The binder, an antibody Fv, covers a patch of strands and adjoining loops on bacterial elongation factor P, where aromatic side chains lie among acidic and polar ones.

Target: MQKFIGIGQKGQAFARVKLRRLLTGTRVEKTFKSTDSAEGADVADMNLTFLYSDGEFWHFMNNTTFEQLAADEKAVGDNAKWLLDQAECIVTLWNGQPISVTPPNFVELEVVETDPGLKGDTAGTGGKPATLSTGAVVKVPLFVQIGEVIKVDTRSGEYVSRVK

Starting binder: VH: EVQLVESGGGLVKPGGSLKLSCTASGFTFRIRSMSWVRQTPEKRLEWVAFISYSGRRIYYPDTVKGRFTISRDNAENTLYLQMSSLKSEDTAIYYCARNYGMNFAYWGLGTTLTVSS VL: DIQMTQSPSSLSASLGGRVTITCKASQDIYRYLAWYQHKPGKGPRLLIHYTSTLQPGIPSRFSGSGSGRDYSFSISNLEPEDVATYYCLQNRMTSSFGAGTKLELK

A model of the two together, with the target as the first chain:
Amino acid sequence: MQKFIGIGQKGQAFARVKLRRLLTGTRVEKTFKSTDSAEGADVADMNLTFLYSDGEFWHFMNNTTFEQLAADEKAVGDNAKWLLDQAECIVTLWNGQPISVTPPNFVELEVVETDPGLKGDTAGTGGKPATLSTGAVVKVPLFVQIGEVIKVDTRSGEYVSRVK
Amino acid sequence: EVQLVESGGGLVKPGGSLKLSCTASGFTFRIRSMSWVRQTPEKRLEWVAFISYSGRRIYYPDTVKGRFTISRDNAENTLYLQMSSLKSEDTAIYYCARNYGMNFAYWGLGTTLTVSS
Amino acid sequence: DIQMTQSPSSLSASLGGRVTITCKASQDIYRYLAWYQHKPGKGPRLLIHYTSTLQPGIPSRFSGSGSGRDYSFSISNLEPEDVATYYCLQNRMTSSFGAGTKLELK
């Protein structure tokens, strides 16, 4: 879930708020007066470590208590492709149920498949798909080769750099 | 064809030390978390140690914390368990295991430690 | 600390039959229950994780179910190679194994 509250002006302030429906992920935008009220949701964000998935559930652990939680595909969504064992994630709970998983902003993943992409031509327009160890596909510079570890921005899905 | 081969077991007196090794093959060792699990003479299974693929996260149950040290050498595809201050209760078959989360998906054949006077 | 009570401690069954083994946890383990098979001279083998999810290559005649504190494991169409000791494991919080169930053929 993502809440956003703004205060527009002194006196009769107005707030334009982007809301996300927690169970469906649907986004809406509403305008509130400063005198309006809304019923709160019992929402908590937890810092958890991703452990593994079988494709049906994604399992996370609190490293202090060893307690595990399971998130389903709706909670993980497209972020599944960024999850490597031991990834530190924020898991959003609603009434104890995982409803959203936020991966780290940056991940370091190994390239397992890509074209050789020799230098040649060049130059900036050149890019090639690379399949990463998690199954994610990312456009990379032509010099990137199988076996290299790359840094990716999970918010944009874009290559950042080679690691090392 | 995942293979895990433990070695280094033997007979040790109480208070002694021993280091176990586990050589891995048939998978990419450096990206897999690993554990040690033991089976007592009473046929009970007990988790003993966990190490993440990078070595940054290490966990032990209270029964061995402070006495056992898990480590790994990713260049040599080898997992270790350094045991010290051994007690008779540590007598067991020690298995090397590849983790699947906190489940133990693949196991070796084990190496036997006997702690006896 | 979470204790697992596994029953029965042993059982005998006929080929082609069905057996059921149970594990009860001392508190809710939220489906974090796995089942292992252990044959003499081999390492244990993970069969089922998260109550009911079969590992790749495990035959569908193995099954698991349960919730809360109460969990069951069944083998249908029992075959000679199923003779083994079976263990449950909770990993909701740390790890605890059941005491095991030795399965024999009649």
């Amino acid at each position: 879930m993502q809440k956003f509250i703004g205060i527009g002006q002194k006196g009769q302030a107005f707030a334009r708020v982007k809301l996300r429906r927690l169970l469906t992920g649907t986004r809406v935008e509403k305008t509130f007066k400063s005198t309006d009220s809304a019923e709160g949701a019992d929402v908590a964000d937890m810092n958890l470590t991703f452990l593994y998935s079988d494709g049906e559930f994604w399992h996370f652990m609190n490293n202090t208590t060893f307690e595990q939680l399971a998130a389903d595909e709706k909670a993980v969504g497209d972020n599944a492709k960024w999850l490597l064992d031991q990834a530190e994630c924020i898991v959003t709970l609603w009434n104890g149920q995982p409803i959203s998983v936020t991966p780290p902003n940056f991940v370091e993943l190994e390239v397992v498949e890509t074209d050789p992409g020799l230098k040649g031509d060049t130059a900036g327009t050149g890019g090639k798909p690379a399949t990463l160890s998690t199954g994610a596909v990312v456009k990379v510079p032509l010099f990137v080769q199988i076996g290299e570890v790359i840094k990716v921005d999970t918010r944009s899905g874009e290559y950042v750099s080679r690691v090392k | 064809e995942v293979q895990l081969v433990e070695s280094g077991g033997g007979l040790v007196k109480p208070g002694g030390s021993l280091k176990l090794s586990c050589t891995a093959s048939g998978f990419t060792f450096r990206i897999r978390s690993m554990s040690w699990v033991r089976q007592t003479p009473e046929k009970r299974l007990e988790w003993v140690a966990f190490i993440s693929y990078s070595g940054r996260r290490i966990y032990y149950p209270d029964t061995v914390k402070g006495r056992f040290t898990i480590s790994r050498d990713n260049a040599e595809n080898t997992l270790y368990l350094q045991m010290s201050s051994l007690k008779s209760e540590d007598t067991a078959i020690y298995y090397c295991a590849r983790n699947y989360g906190m489940n133990f998906a693949y196991w070796g054949l084990g190496t036997t430690l006997t702690v006896s006077s | 600390d979470i204790q697992m009570t596994q029953s029965p401690s042993s059982l005998s069954a006929s080929l082609g039959g069905r057996v059921t083994i149970t594990c009860k946890a001392s508190q809710d383990i939220y489906r974090y229950l796995a089942w292992y098979q252990h044959k003499p001279g081999k390492g244990p083998r993970l069969l089922i994780h998260y109550t009911s999810t079969l590992q790749p290559g495990i035959p569908s005649r193995f099954s698991g179910s349960g919730s809360g504190r109460d969990y069951s494991f069944s083998i249908s169409n029992l075959e000679p190679e199923d003779v083994a000791t079976y263990y449950c494991l909770q990993n909701r919080m740390t790890s605890s194994f059941g005491a095991g169930t030795k399965l024999e053929l009649k």

All structures and outcomes here are computed predictions, not measurements. Binder residues carry HC (heavy chain) or LC (light chain), numbered sequentially along each chain; unprefixed residues are the target's.

## Design 1

HC Y59 touches M61, F66 and N63, LC Y32 spans H59 and Q68 to A70, LC M93 meets E67, and LC T94 meets F66. After HC Y59Q + LC Y32Q + LC M93F + LC T94L, is the binder predicted to attach better?

No, far less well. The glutamines keep only F66 and Q68, respectively. Losing two broad aromatic contacts probably outweighs the other edits.

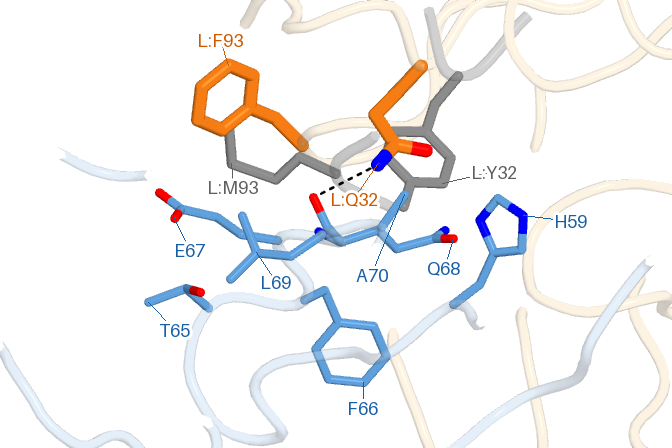
LC Y32Q and LC M93F near H59 and T65 to A70, with old side chains gray, new ones orange and target residues blue. Each close-up shows one of several predicted models, with close polar atoms joined by dashes; the description keeps to bonds found in a majority of the models.

## Design 2

HC Y100 rests on Y52 and hydrogen-bonds to the S53 backbone; LC H49 hydrogen-bonds to Y52 and touches D54. Does HC Y100F + LC H49R reduce predicted binding?

Yes, it does. Phenylalanine keeps only Y52, while arginine trades Y52 for a salt bridge with D54, perhaps a poor exchange.

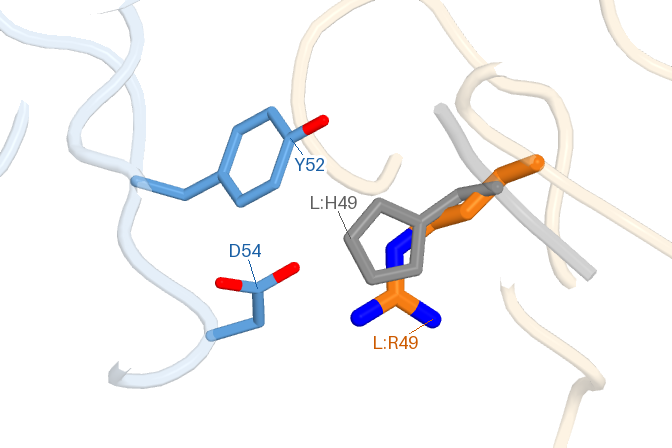
LC H49R beside Y52 and D54.

## Design 3

HC S52 lies against Q86, and LC T94 against F66. Does HC S52D + LC T94R enhance modelled binding?

No, it is essentially unaltered. Both new residues keep the same partners, and neither charge forms a salt bridge.

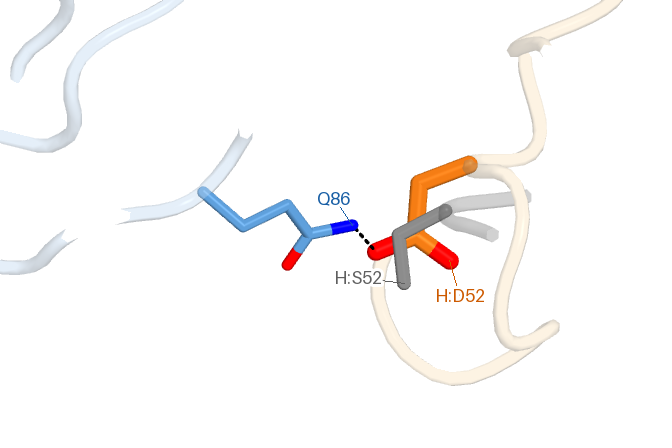
HC S52D beside Q86.

## Design 4

HC R57 touches N63, hydrogen-bonds to Q86 and pairs with E88; HC Y100 contacts Y52 and S53. Does HC R57K + HC Y100L show higher predicted affinity than the running best?

Yes, and it becomes the running best. Lysine keeps Q86 and E88 and swaps N63 for a hydrogen bond to T49, while leaucine's hydrocarbon side chain still covers Y52. The shorter lysine may fit this polar site better, though either edit could be responsible.

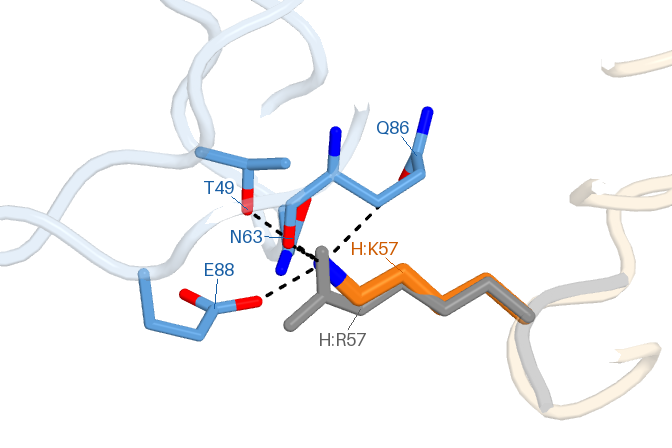
HC R57K among T49, N63, Q86 and E88.

## Design 5

HC K57 engages T49, Q86 and E88; LC R92 pairs with E67 and hydrogen-bonds to the Q68 backbone. Do the predictions argue against HC K57R + LC R92T?

Yes, modelled binding drops sharply. Arginine keeps E88 but loses T49 and Q86, and threonine only grazes F66 and Q68. Since the starting binder also had HC R57, the lost backbone pairing with Q68 is the likelier cause.

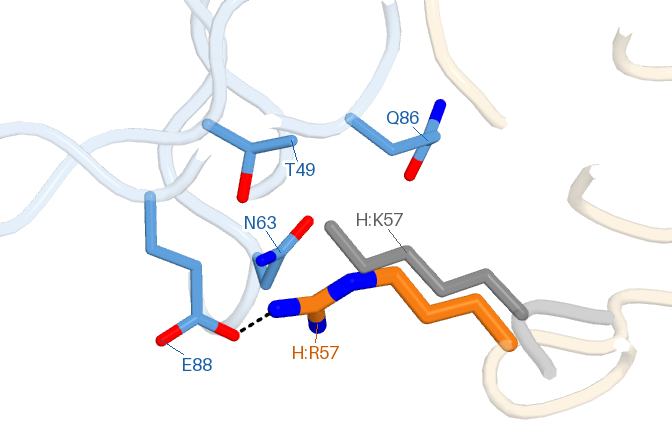
HC K57R among T49, N63, Q86 and E88.

## Design 6

HC I31 brushes D85, and LC T53 hydrogen-bonds to D54. Does HC I31H + LC T53K strengthen or weaken the predicted complex?

It strengthens it, and both edits carry forward. Histidine only skims E110, but lysine lies along D54 and forms a salt bridge with E56. A positive charge plausibly suits this acidic loop.

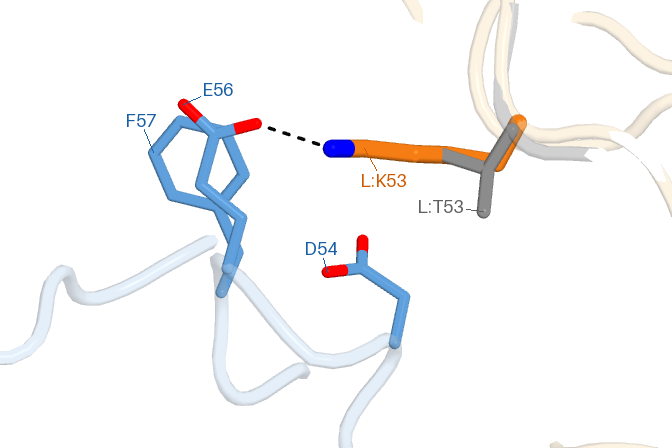
LC T53K near D54, E56 and F57.

## Design 7

HC S33 hydrogen-bonds to D85, HC L100 touches Y52, HC M102 touches M61, and LC Y32 spans H59 and Q68 to A70. After HC S33G + HC L100R + HC M102I + LC Y32P, is attachment expected to improve?

No, it is predicted to be far poorer. The binder cannot be placed reliably, so contacts offer no explanation. Proline lacks tyrosine's aromatic ring and hydroxyl, but any of these edits could contribute.

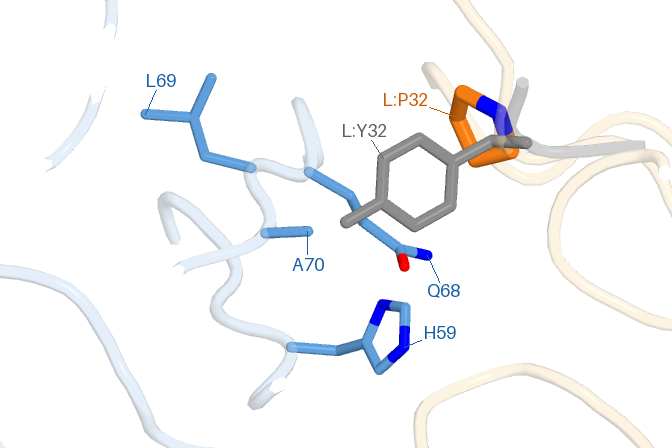
LC Y32P with H59, Q68, L69 and A70.

## Design 8

HC L100 rests on Y52, and LC Y50 on F57 and H59. Does HC L100Y + LC Y50A reduce computed binding?

Yes, greatly. Tyrosine still meets Y52, but alanine holds nothing steadily, and HC N103 and LC H49 lose their hydrogen bonds to Y52. Removing the LC Y50 ring probably loosens this aromatic cluster.

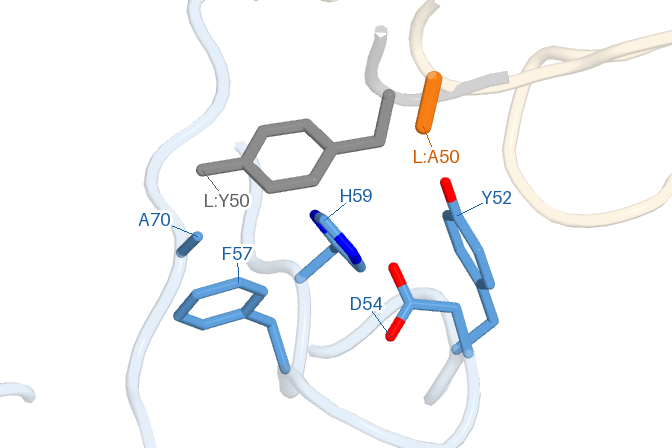
LC Y50A near Y52, D54, F57, H59 and A70.

## Design 9

HC Y53 leans on Q86; LC S52 has no lasting contact. Does HC Y53K + LC S52N enhance predicted binding?

No, it stays about level. Lysine hydrogen-bonds to the D85 backbone while HC S33 loses its bond to D85, possibly an even trade. Asparagine finds no partner.

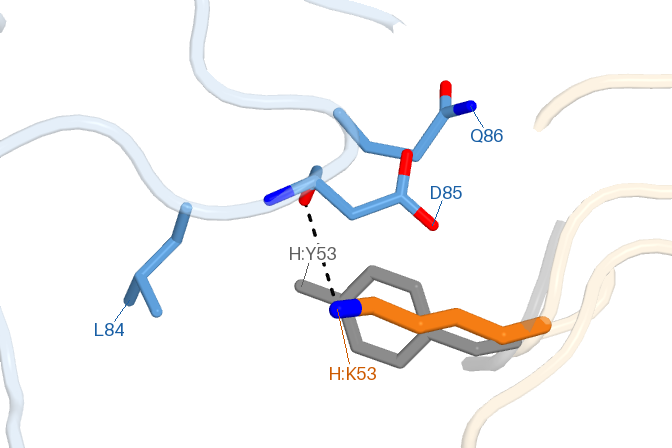
HC Y53K beside L84, D85 and Q86.

## Design 10

HC R32 has no regular partner, LC R92 hydrogen-bonds to the Q68 backbone, LC M93 meets E67, and LC T94 meets F66. Does HC R32Y + LC R92Y + LC M93K + LC T94G show higher predicted affinity than the running best?

Yes, and all four edits carry forward. LC Y92 keeps the backbone pairing and lies against E67 and Q68, while LC K93 forms a salt bridge with E67. LC G94 scarcely reaches F66, and HC Y32 has no steady contact. A better hold around E67 is the likely gain, though no edit is isolated.

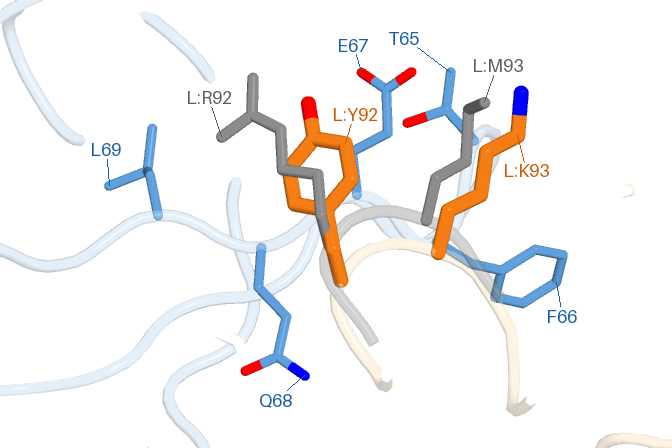
LC R92Y and LC M93K along T65 to L69.

## Design 11

HC R30 pairs with E110, HC S52 touches Q86, HC Y59 meets M61, F66 and N63, and LC Y32 spans H59 and Q68 to A70. Going by the predictions, should HC R30K + HC S52A + HC Y59V + LC Y32K be avoided?

Yes, computed binding falls steeply. Alanine keeps Q86, but valine keeps only F66, and LC K32 only H59 and Q68. Salt bridges to E110, E88 and E67 disappear. As in design 1, neither replacement seems able to cover a tyrosine's footprint.

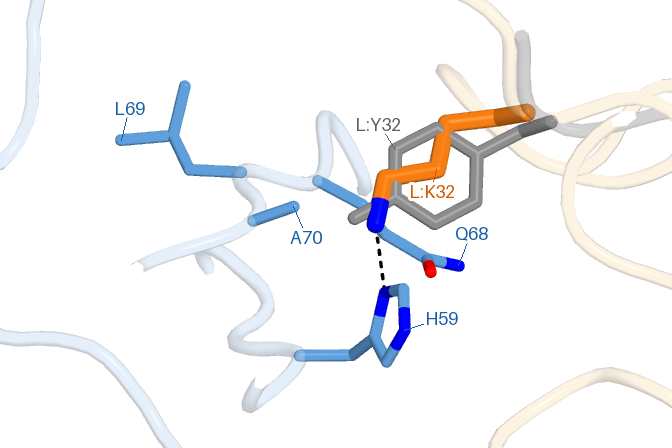
LC Y32K near H59, Q68, L69 and A70.

## Design 12

LC Y50 rests on F57 and H59; LC K53 touches D54 and pairs with E56. Does LC Y50L + LC K53E strengthen or weaken the modelled complex?

It weakens it severely. Leucine meets D54 and H59 but misses F57, and both hydrogen bonds to Y52 vanish. Glutamate makes no steady contact, probably repelled by the acidic loop.

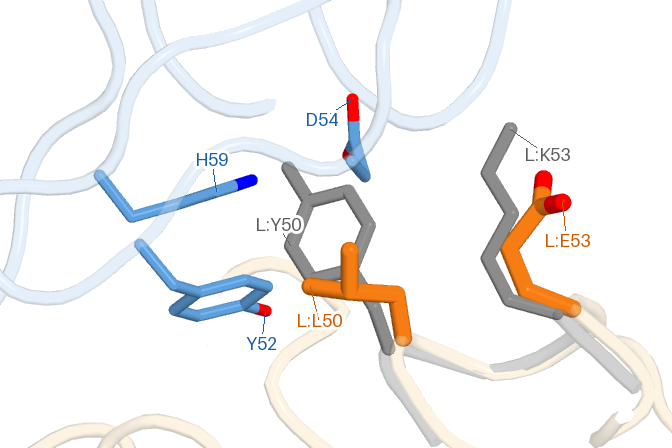
LC Y50L and LC K53E near Y52, D54 and H59, with the old binder laid onto the new pose.

## Design 13

HC L100 touches Y52, and LC Y50 touches F57 and H59. After HC L100F + LC Y50R, is the binder predicted to attach better?

No, less well. Phenylalanine keeps Y52, but arginine holds only H59. The hydrogen bonds to Y52 break again, suggesting that the LC Y50 ring steadies its neighbors.

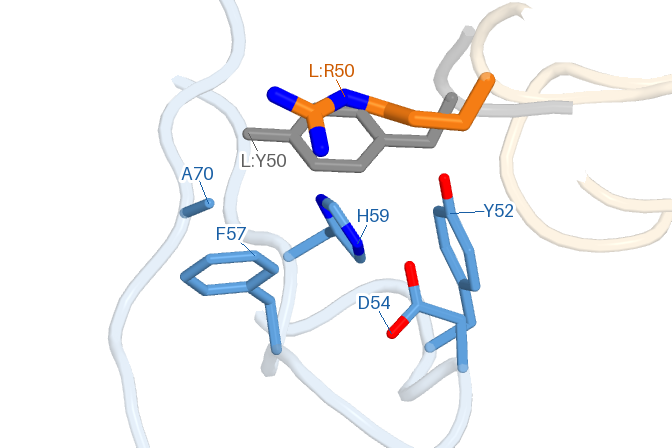
LC Y50R near Y52, D54, F57, H59 and A70.

## Design 14

HC R30 pairs with E110, and HC N103 hydrogen-bonds to Y52. Does HC R30K + HC N103G reduce expected binding?

Yes, it does. Neither replacement keeps a steady contact; LC H49 also lets go of Y52, and HC Y59 loses its hydrogen bond to N63. Lysine may fall short of E110, and glycine has no side chain to offer Y52.

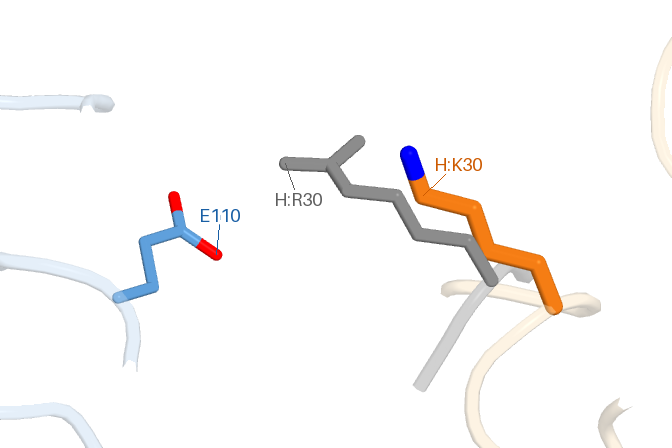
HC R30K near E110.

## Design 15

HC H31 now hydrogen-bonds to E110, and HC Y53 touches D85 and Q86; HC S54 and LC R31 have no consistent partners. Does HC H31R + HC Y53K + HC S54D + LC R31K enhance predicted binding?

No, it is much the same. Arginine forms a salt bridge with E110, HC K53 hydrogen-bonds to the D85 backbone, and the other two stay unengaged. The new contacts probably just replace the old.

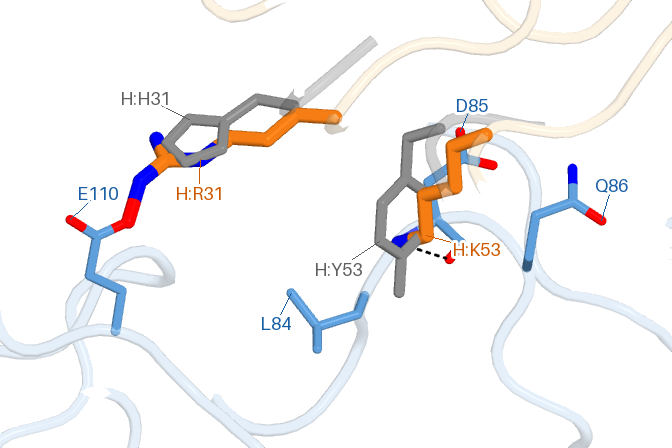
HC Y53K and HC H31R near L84, D85, Q86 and E110.

## What the target favors

Design 10 is the overall best, predicted to bind far better than the start through a confidently modelled interface. It carries HC I31H + HC R32Y + HC R57K + HC Y100L + LC T53K + LC R92Y + LC M93K + LC T94G.

Final binder: VH: EVQLVESGGGLVKPGGSLKLSCTASGFTFRHYSMSWVRQTPEKRLEWVAFISYSGRKIYYPDTVKGRFTISRDNAENTLYLQMSSLKSEDTAIYYCARNLGMNFAYWGLGTTLTVSS VL: DIQMTQSPSSLSASLGGRVTITCKASQDIYRYLAWYQHKPGKGPRLLIHYTSKLQPGIPSRFSGSGSGRDYSFSISNLEPEDVATYYCLQNYKGSSFGAGTKLELK

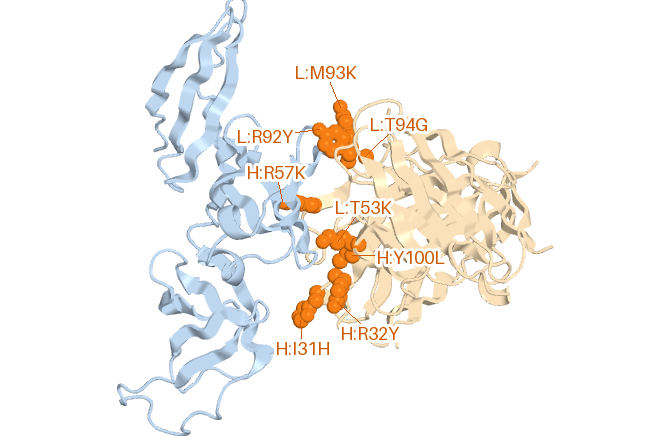
The final complex, with the target pale blue, the binder pale orange and side chains that differ from the start as orange spheres.

Although edits always came in groups, the predictions favor keeping three tyrosines: LC Y32 across H59 and Q68 to A70, LC Y50 on F57 and H59, and HC Y59 on M61 and F66. They also favor surrounding Y52 with nonpolar HC L100 and the hydrogen-bonding HC N103 and LC H49, and preserving the backbone pairing of LC Y92 with Q68.

The target's acidic residues appear to want positive partners: LC K53 for E56, LC K93 for E67, HC K57 for E88 and HC R30 for E110. HC positions 52 and 53 seem tolerant. The predictions argue against replacing the three tyrosines with nonaromatic residues, loosening the hold on Y52, or placing a negative charge beside D54 and E56.